# Substitutions in a minibinder against a B12-binding domain

The binder covers a largely helical, hydrophobic surface of a B12-binding domain-containing protein from Bacillota, with polar residues around the rim and a few strands at one end. It has 64 residues in three helices, followed by a short tail.

Target: METKEILMKKMSDCVFEMEDEEVVDVVKEYIACGYDPQEGMLGGLVDGMKRASELYEEGEYFVPELIVCSDAMYAGIEEFQKYLPEAANTSIGKIAIGVVEGDTHDIGKNLVKIMMETGGFEVHDLGRDVPLDAFVDYVRDNEVDILCMSSLMTTTMPGMGIVIDKLKEFGLRDKVKIMVGGAPVSPAFAKKIGADGYTSSAIEAVEFAKNLVEA

Starting design: MSEIQKIIAMLVIAAELFRAARESGDEEGFRFAFSFLISARENPDGFEDYLDEVFEEHGIDISW

In silico complex, binder last:
Amino acid sequence: METKEILMKKMSDCVFEMEDEEVVDVVKEYIACGYDPQEGMLGGLVDGMKRASELYEEGEYFVPELIVCSDAMYAGIEEFQKYLPEAANTSIGKIAIGVVEGDTHDIGKNLVKIMMETGGFEVHDLGRDVPLDAFVDYVRDNEVDILCMSSLMTTTMPGMGIVIDKLKEFGLRDKVKIMVGGAPVSPAFAKKIGADGYTSSAIEAVEFAKNLVEA
Amino acid sequence: MSEIQKIIAMLVIAAELFRAARESGDEEGFRFAFSFLISARENPDGFEDYLDEVFEEHGIDISW
């Protein structure tokens, strides 16, 4: 049995040296020894990325190296996740999320998706530049507790209202809660189009969504 | 969230930031992803407050 410190160093080395396959085996051994996953992720995987960032700042690593280092870190995180205590067998709710038609800004939407998944929601990602009818079709054809729509452009945000109007037209409005977000979206706009909620950040979105499914 | 779930969320967010920086070719985005990762590692107890503050300081719109 190797010590925790040795295995953490191996994880760090795998990330730093861009060994995305080997890191998975090291994580498996670490977990099999019964060592703390938090220490392994922070002291091993993240330490390797810190070492990569130092070489990047010094001009010894470049973007291609950073990408592969981050891929190795993610592979290690995925392996750790298999052995962590899981949420209950049922999710706390089902979310569909997408960026409205005409808009391809998805970083904020992806952050909301990640936070919702971490918070215990089952999330279906419709993507970006999503045809307005696709939101309606998904609500019609699937069980969805919350529909989340994102827009970072004033020219595309009226699409949120169109989706809501179509849901009303098809008798689907009362079957789903609707959250909206995006830089040009305001509480006043959300109220005007008949959304159930508005949040300005990914963190606020999780707590708001939890409250919506409990109501 | 449990402390381990907060840590997982922080690390997954860091991975997304690296991916987004790659897709945009934004070298400053890579520097932000590292800064976020290092800061989150050093202050995991303040996760929610820290996340909003760091994104705002770097001009990244976390509106969705």

All structures and outcomes here are model predictions, untested by experiment. Each candidate is built on and compared with the working design, the best so far.

## D52R

The binder's Asp52, in helix 3, only grazes the target's Ile203. By the model's reckoning, D52R binds about as well as the working design, which stays. Arginine finds no lasting partner, so the charge at this peripheral position probably matters little.

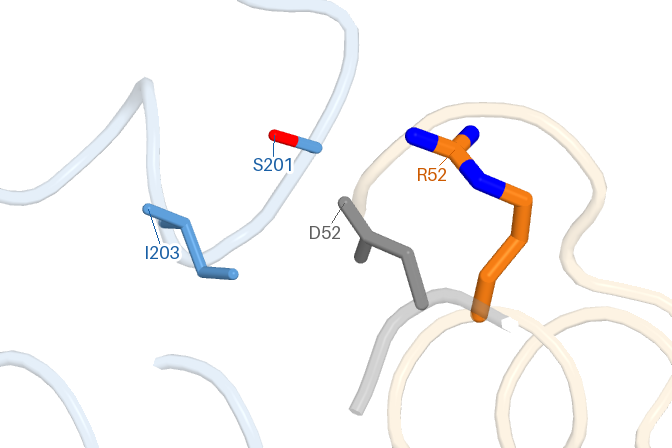
D52R near the target's Ser201 and Ile203, with the old side chain gray, the new one orange and target residues blue. These views use one predicted model apiece and draw its polar contacts as dashes; only those that persist from model to model count as bonds in the text.

## M1F and A20F

The binder's N-terminal Met1 rests on the target's Thr118, and Ala20, in helix 1, on Ile107. With both substitutions in place, the target is predicted to be engaged less well. The model cannot place this candidate reliably. Either ring might crowd its site, but their effects cannot be separated.

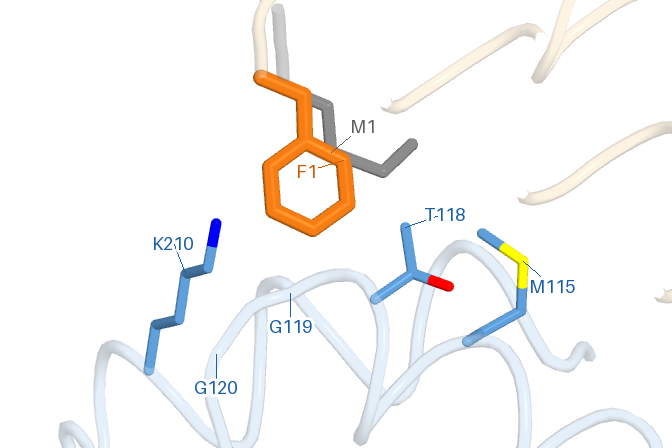
M1F, laid onto the earlier design's pose, near the target's Met115, Thr118 and Gly119.

## E16N

In helix 1, the binder's Glu16 hydrogen-bonds to the target's Asn110 and lies against Ile114. Versus the working design, E16N is predicted to bind worse. Its pose is uncertain, but asparagine is shorter, uncharged and less suited to a helix, any of which could contribute.

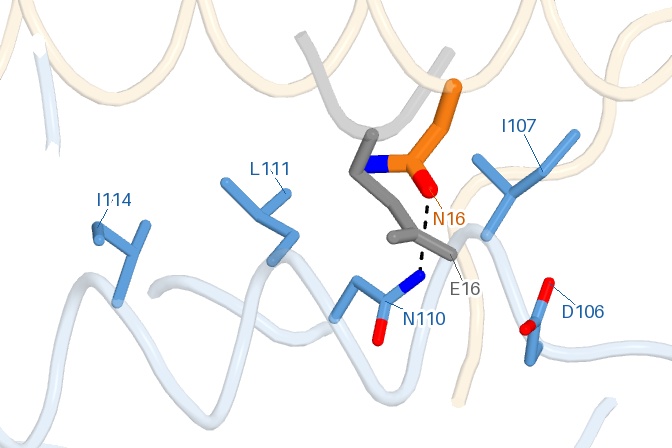
E16N near the target's Asn110, Leu111 and Ile114.

## L37M

The binder's Leu37, in helix 2, meets the target's Met49 and Met73. Once L37M is introduced, the modelled interaction is essentially unaltered, and leucine stays. Methionine keeps those partners and adds Val46, while the binder's Trp64 loses a hydrogen bond to the backbone of the target's Thr199. This hydrophobic patch seems to accept either side chain.

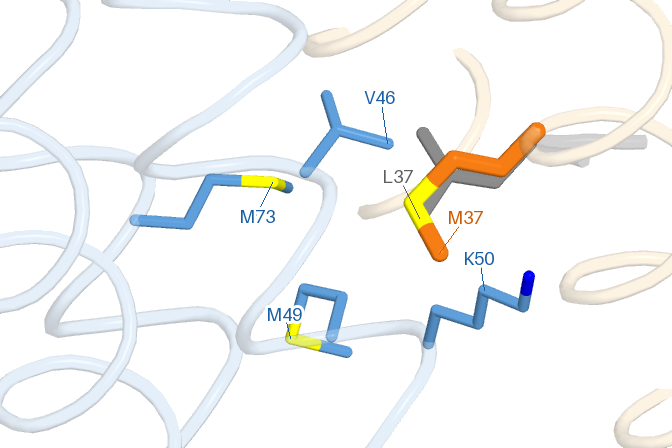
L37M among the target's Val46, Met49, Lys50 and Met73.

## I4R and L51I

The binder's Ile4, in helix 1, sits against the target's Gln38, Met41 and Leu84, while Leu51, in helix 3, touches Ile203. The model rates this variant a weaker binder and gives it no dependable pose. A charge in a mostly nonpolar site could be costly, as could the altered branching at position 51.

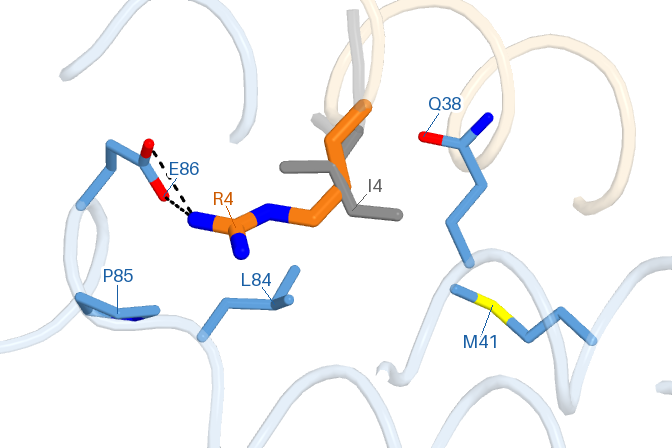
I4R near the target's Gln38, Met41 and Leu84.

## I8Q and R31D

In helix 1, the binder's Ile8 contacts the target's Met41, Gln81 and Leu84. Arg31, in helix 2, leans on the target's Tyr56 and forms a salt bridge with Glu57. With this pair in place, predicted engagement is poorer. The pose is unresolved, though plausibly glutamine weakens hydrophobic packing, aspartate repels Glu57, or both.

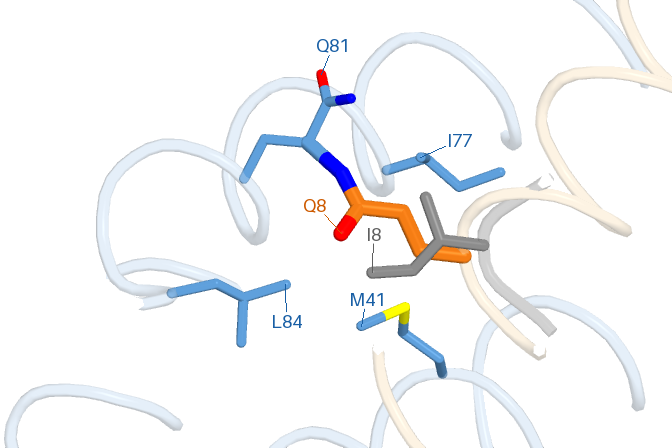
I8Q near the target's Met41, Ile77, Gln81 and Leu84.

## E23K and R41G

The binder's Glu23, in helix 1, just brushes the target's Arg128. Arg41, in helix 2, lies over the target's Leu42 and Val46 and pairs with Asp47, close to the like charge of Lys50. Versus the working design, the pair is predicted to bind about equally well and is not kept. Relief from repulsion might offset the lost salt bridge, but without a trustworthy pose this remains a guess.

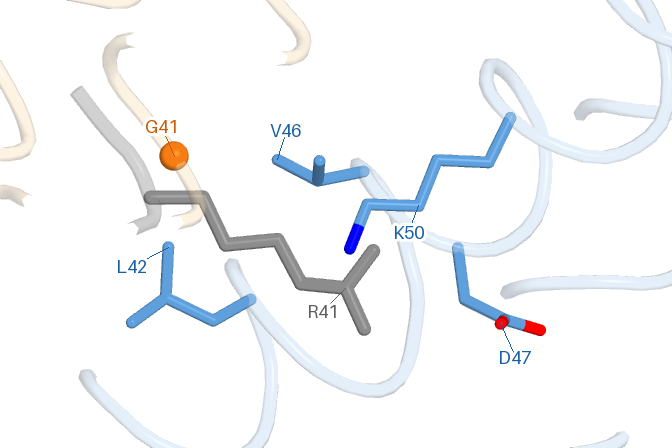
R41G near the target's Leu42, Val46, Asp47 and Lys50.

## A20I and S63A

The binder's Ala20 touches the target's Ile107, and Ser63, in the tail, lies against Gly182 and Ala183. Once both substitutions are introduced, the computed interaction strengthens greatly, and this becomes the working design.

Ile20 still meets the target's Ile107, presumably with more nonpolar surface, and Ala63 now contacts Tyr198. The binder's Met1 gains contact with the target's Val206 and a backbone hydrogen bond to Glu207, while Glu16 loses its bond to the target's Asn110. Neither substitution can be credited alone.

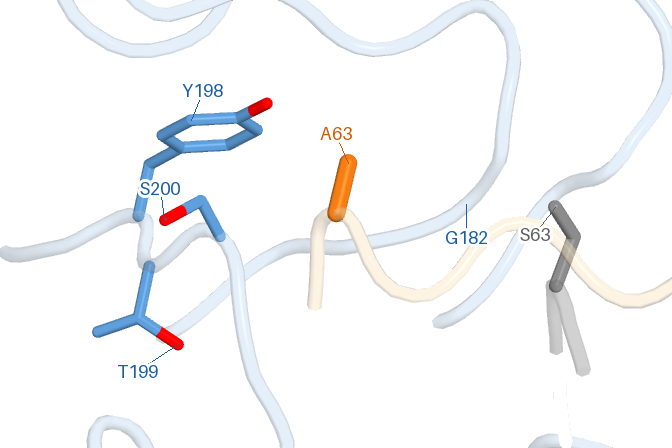
S63A, with the old binder laid onto the new pose, near the target's Gly182, Tyr198, Thr199 and Ser200.

## L51W

The binder's Leu51 now touches the target's Met115 as well as Ile203. By the model's reckoning, L51W is a weaker binder than the working design. Tryptophan keeps only Ile203, and the binder's nearby Phe55 leaves the target's Ala202. The indole may be too bulky to settle here, despite added contacts in the tail.

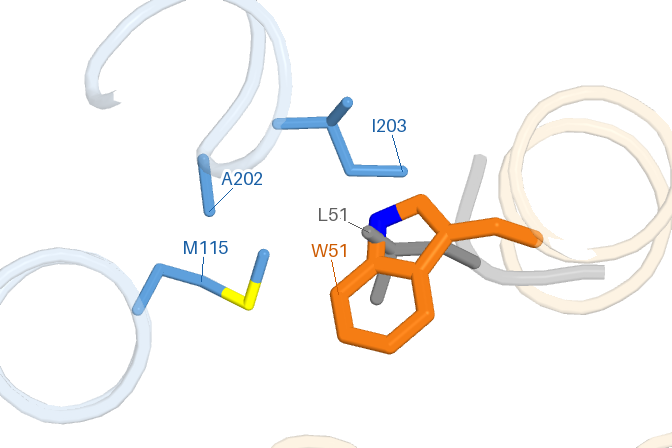
L51W near the target's Met115, Ala202 and Ile203.

## F47R

One turn earlier in helix 3, the binder's Phe47 also covers the target's Met115 and Ile203. With F47R in place, the target is expected to be engaged less well. Arginine makes no stable contact, and the binder's Glu48, Phe55 and Ile60 each lose one. A charged group is probably a poor replacement for a ring on this nonpolar patch.

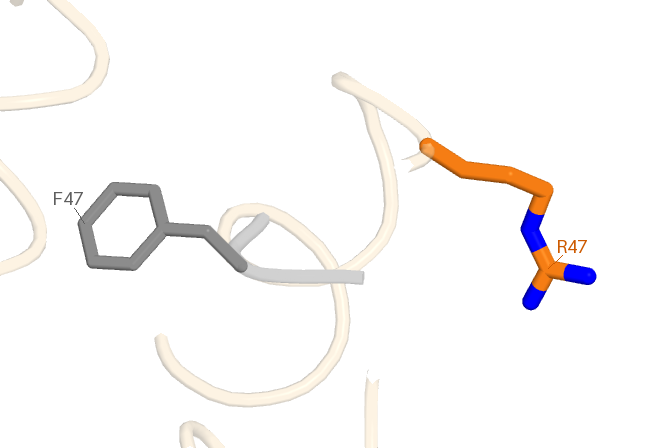
F47R, with the old binder laid onto the new pose and no target residue close enough to be drawn.

## R31G

The binder's Arg31 rests on the target's Tyr56 and pairs with Glu57. Versus the working design, R31G binds worse in the model. Glycine holds neither partner and may also loosen helix 2. The loss of arginine could likewise have contributed to the I8Q and R31D result.

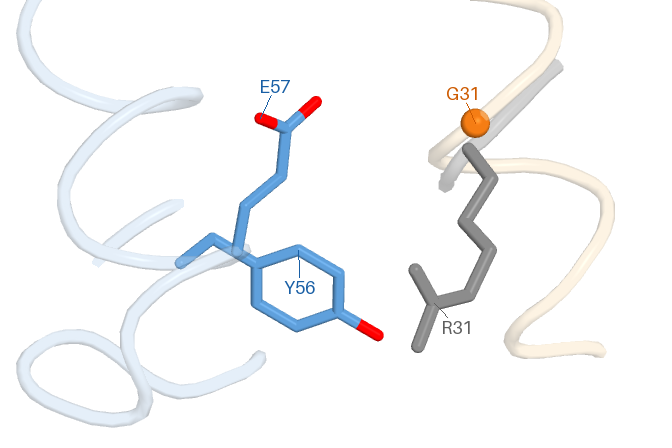
R31G beside the target's Tyr56 and Glu57.

## L11E

In the middle of helix 1, the binder's Leu11 nestles among the target's Met41, Val46 and Ile77. Once L11E is introduced, the predicted interaction weakens sharply. No reliable pose emerges, but the likely cost is burying a carboxylate among side chains that cannot compensate for its charge.

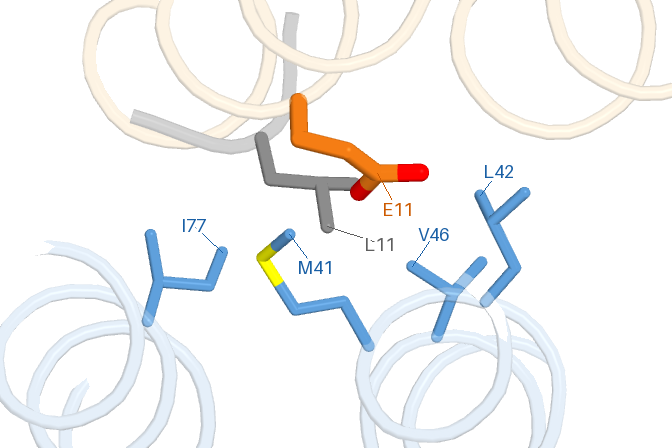
L11E among the target's Met41, Leu42, Val46 and Ile77.

## A15L

A turn further along, the binder's Ala15 touches the target's Tyr74. By the model's reckoning, A15L is a stronger binder, and it becomes the working design. Leucine keeps Tyr74 and reaches Ser70, probably filling space that alanine leaves open. The binder's Leu11 adds the target's Leu42 and Met73, and Glu16 regains its bond to the target's Asn110, although a few other contacts lapse.

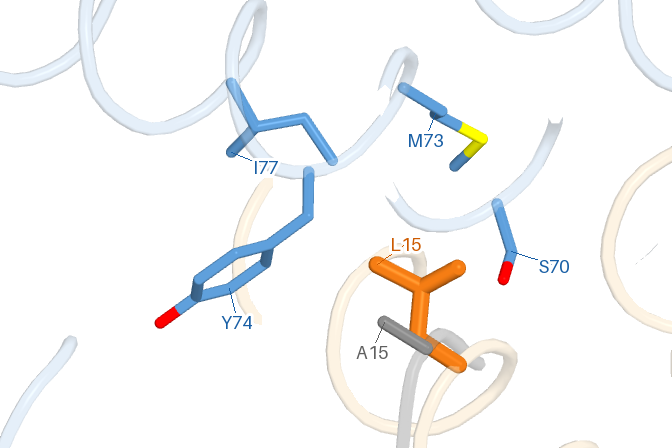
A15L near the target's Ser70, Met73, Tyr74 and Ile77.

## F30I

The binder's Phe30, in helix 2, lies against the target's Val63 and Leu66. With F30I in place, predicted engagement improves, and the substitution is carried forward. Isoleucine contacts the target's Tyr56 instead, while the binder's Phe18 moves from the target's Met49 to Leu66 and Ile67. The smaller side chain may let its neighbors fit better, even though the binder's Glu16 and Glu27 lose their hydrogen bonds to the target's Asn110 and Tyr56.

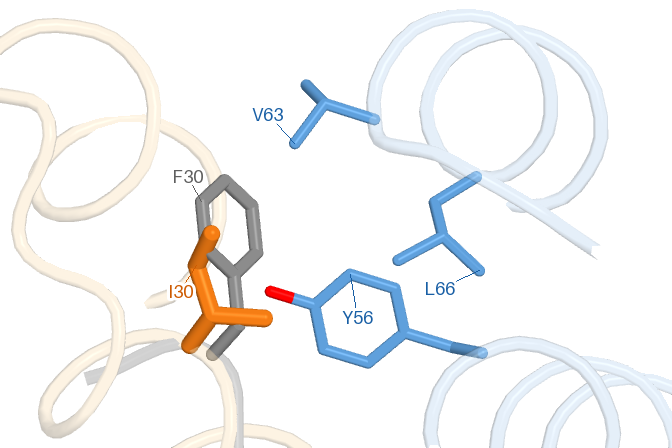
F30I near the target's Tyr56, Val63 and Leu66.

## E27D

The binder's Glu27, in helix 2, now has only marginal contact with the target's Tyr56. Versus the working design, E27D is computed to bind about equally well, so glutamate stays. Aspartate touches Tyr56 and hydrogen-bonds to it, but the binder's Trp64 loses bonds to the target's Ser150 and Thr199. The changes may cancel, or a bond at the rim may simply be worth little.

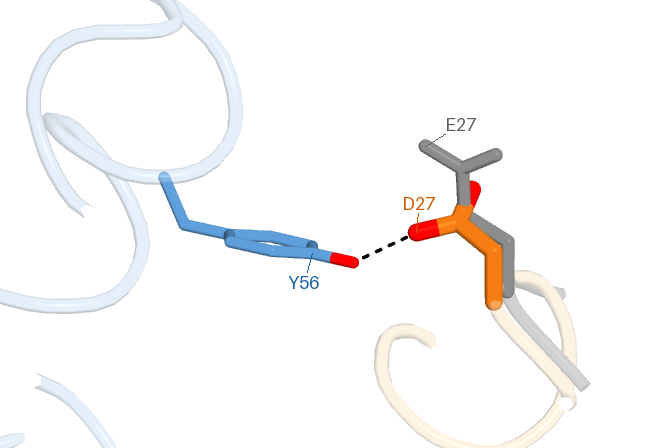
E27D beside the target's Tyr56.

## S2Y and L51F

Near the N-terminus, the binder's Ser2 hydrogen-bonds to the target's Glu86, while Leu51 spans Met115 and Ile203. Once both substitutions are introduced, the modelled interaction weakens greatly. Tyr2 has no consistent partner, and the binder's Met1 loses the target's Met115, Thr118 and Gly119. Phe51 keeps only the target's Ile203, as tryptophan did. A displaced N-terminus and a poorly fitting ring could both contribute.

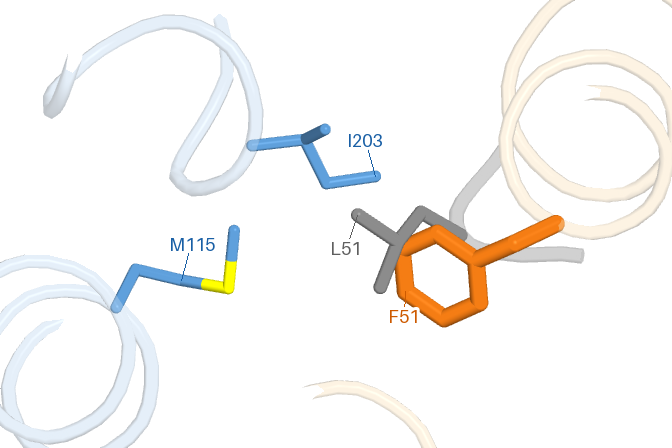
L51F near the target's Met115 and Ile203.

## What this target wants from a binder

The best design carries A15L, A20I, F30I and S63A. It is predicted to bind far better than the starting design, and the model is confident in its interface.

Final design: MSEIQKIIAMLVIALELFRIARESGDEEGIRFAFSFLISARENPDGFEDYLDEVFEEHGIDIAW

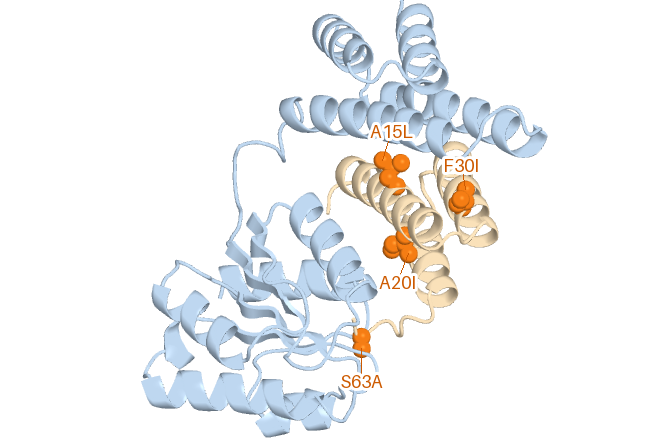
The whole final complex, with the target pale blue, the binder pale orange and the side chains that differ from the start as orange spheres.

The predictions favor a hydrophobic face on helix 1, formed by the binder's Ile4, Ile8, Leu11, Val12, Ile13, Leu15 and Phe18. Position 11 needs a nonpolar side chain against the target's Met41, Val46 and Ile77, and position 15 prefers leucine to alanine beside Tyr74. Ile20 and Ala63 are favored as a pair.

In helix 2, the model prefers isoleucine to phenylalanine at position 30, accepts leucine or methionine at 37, and favors keeping Arg31 opposite the target's Glu57. In helix 3, it favors Phe47 and Leu51 over the target's Met115 and Ile203. The binder's Trp64 reaches the target's strands around Cys148 and Val180, but is never substituted, so its importance is inferred from contacts alone.

The predictions argue against charges at binder positions 11 and 47, aromatic bulk at 51, glycine at 31 and asparagine at 16. Changes at the rim, at 27 and 52, make little predicted difference. The modelled gains come with aliphatic side chains that suit the space available.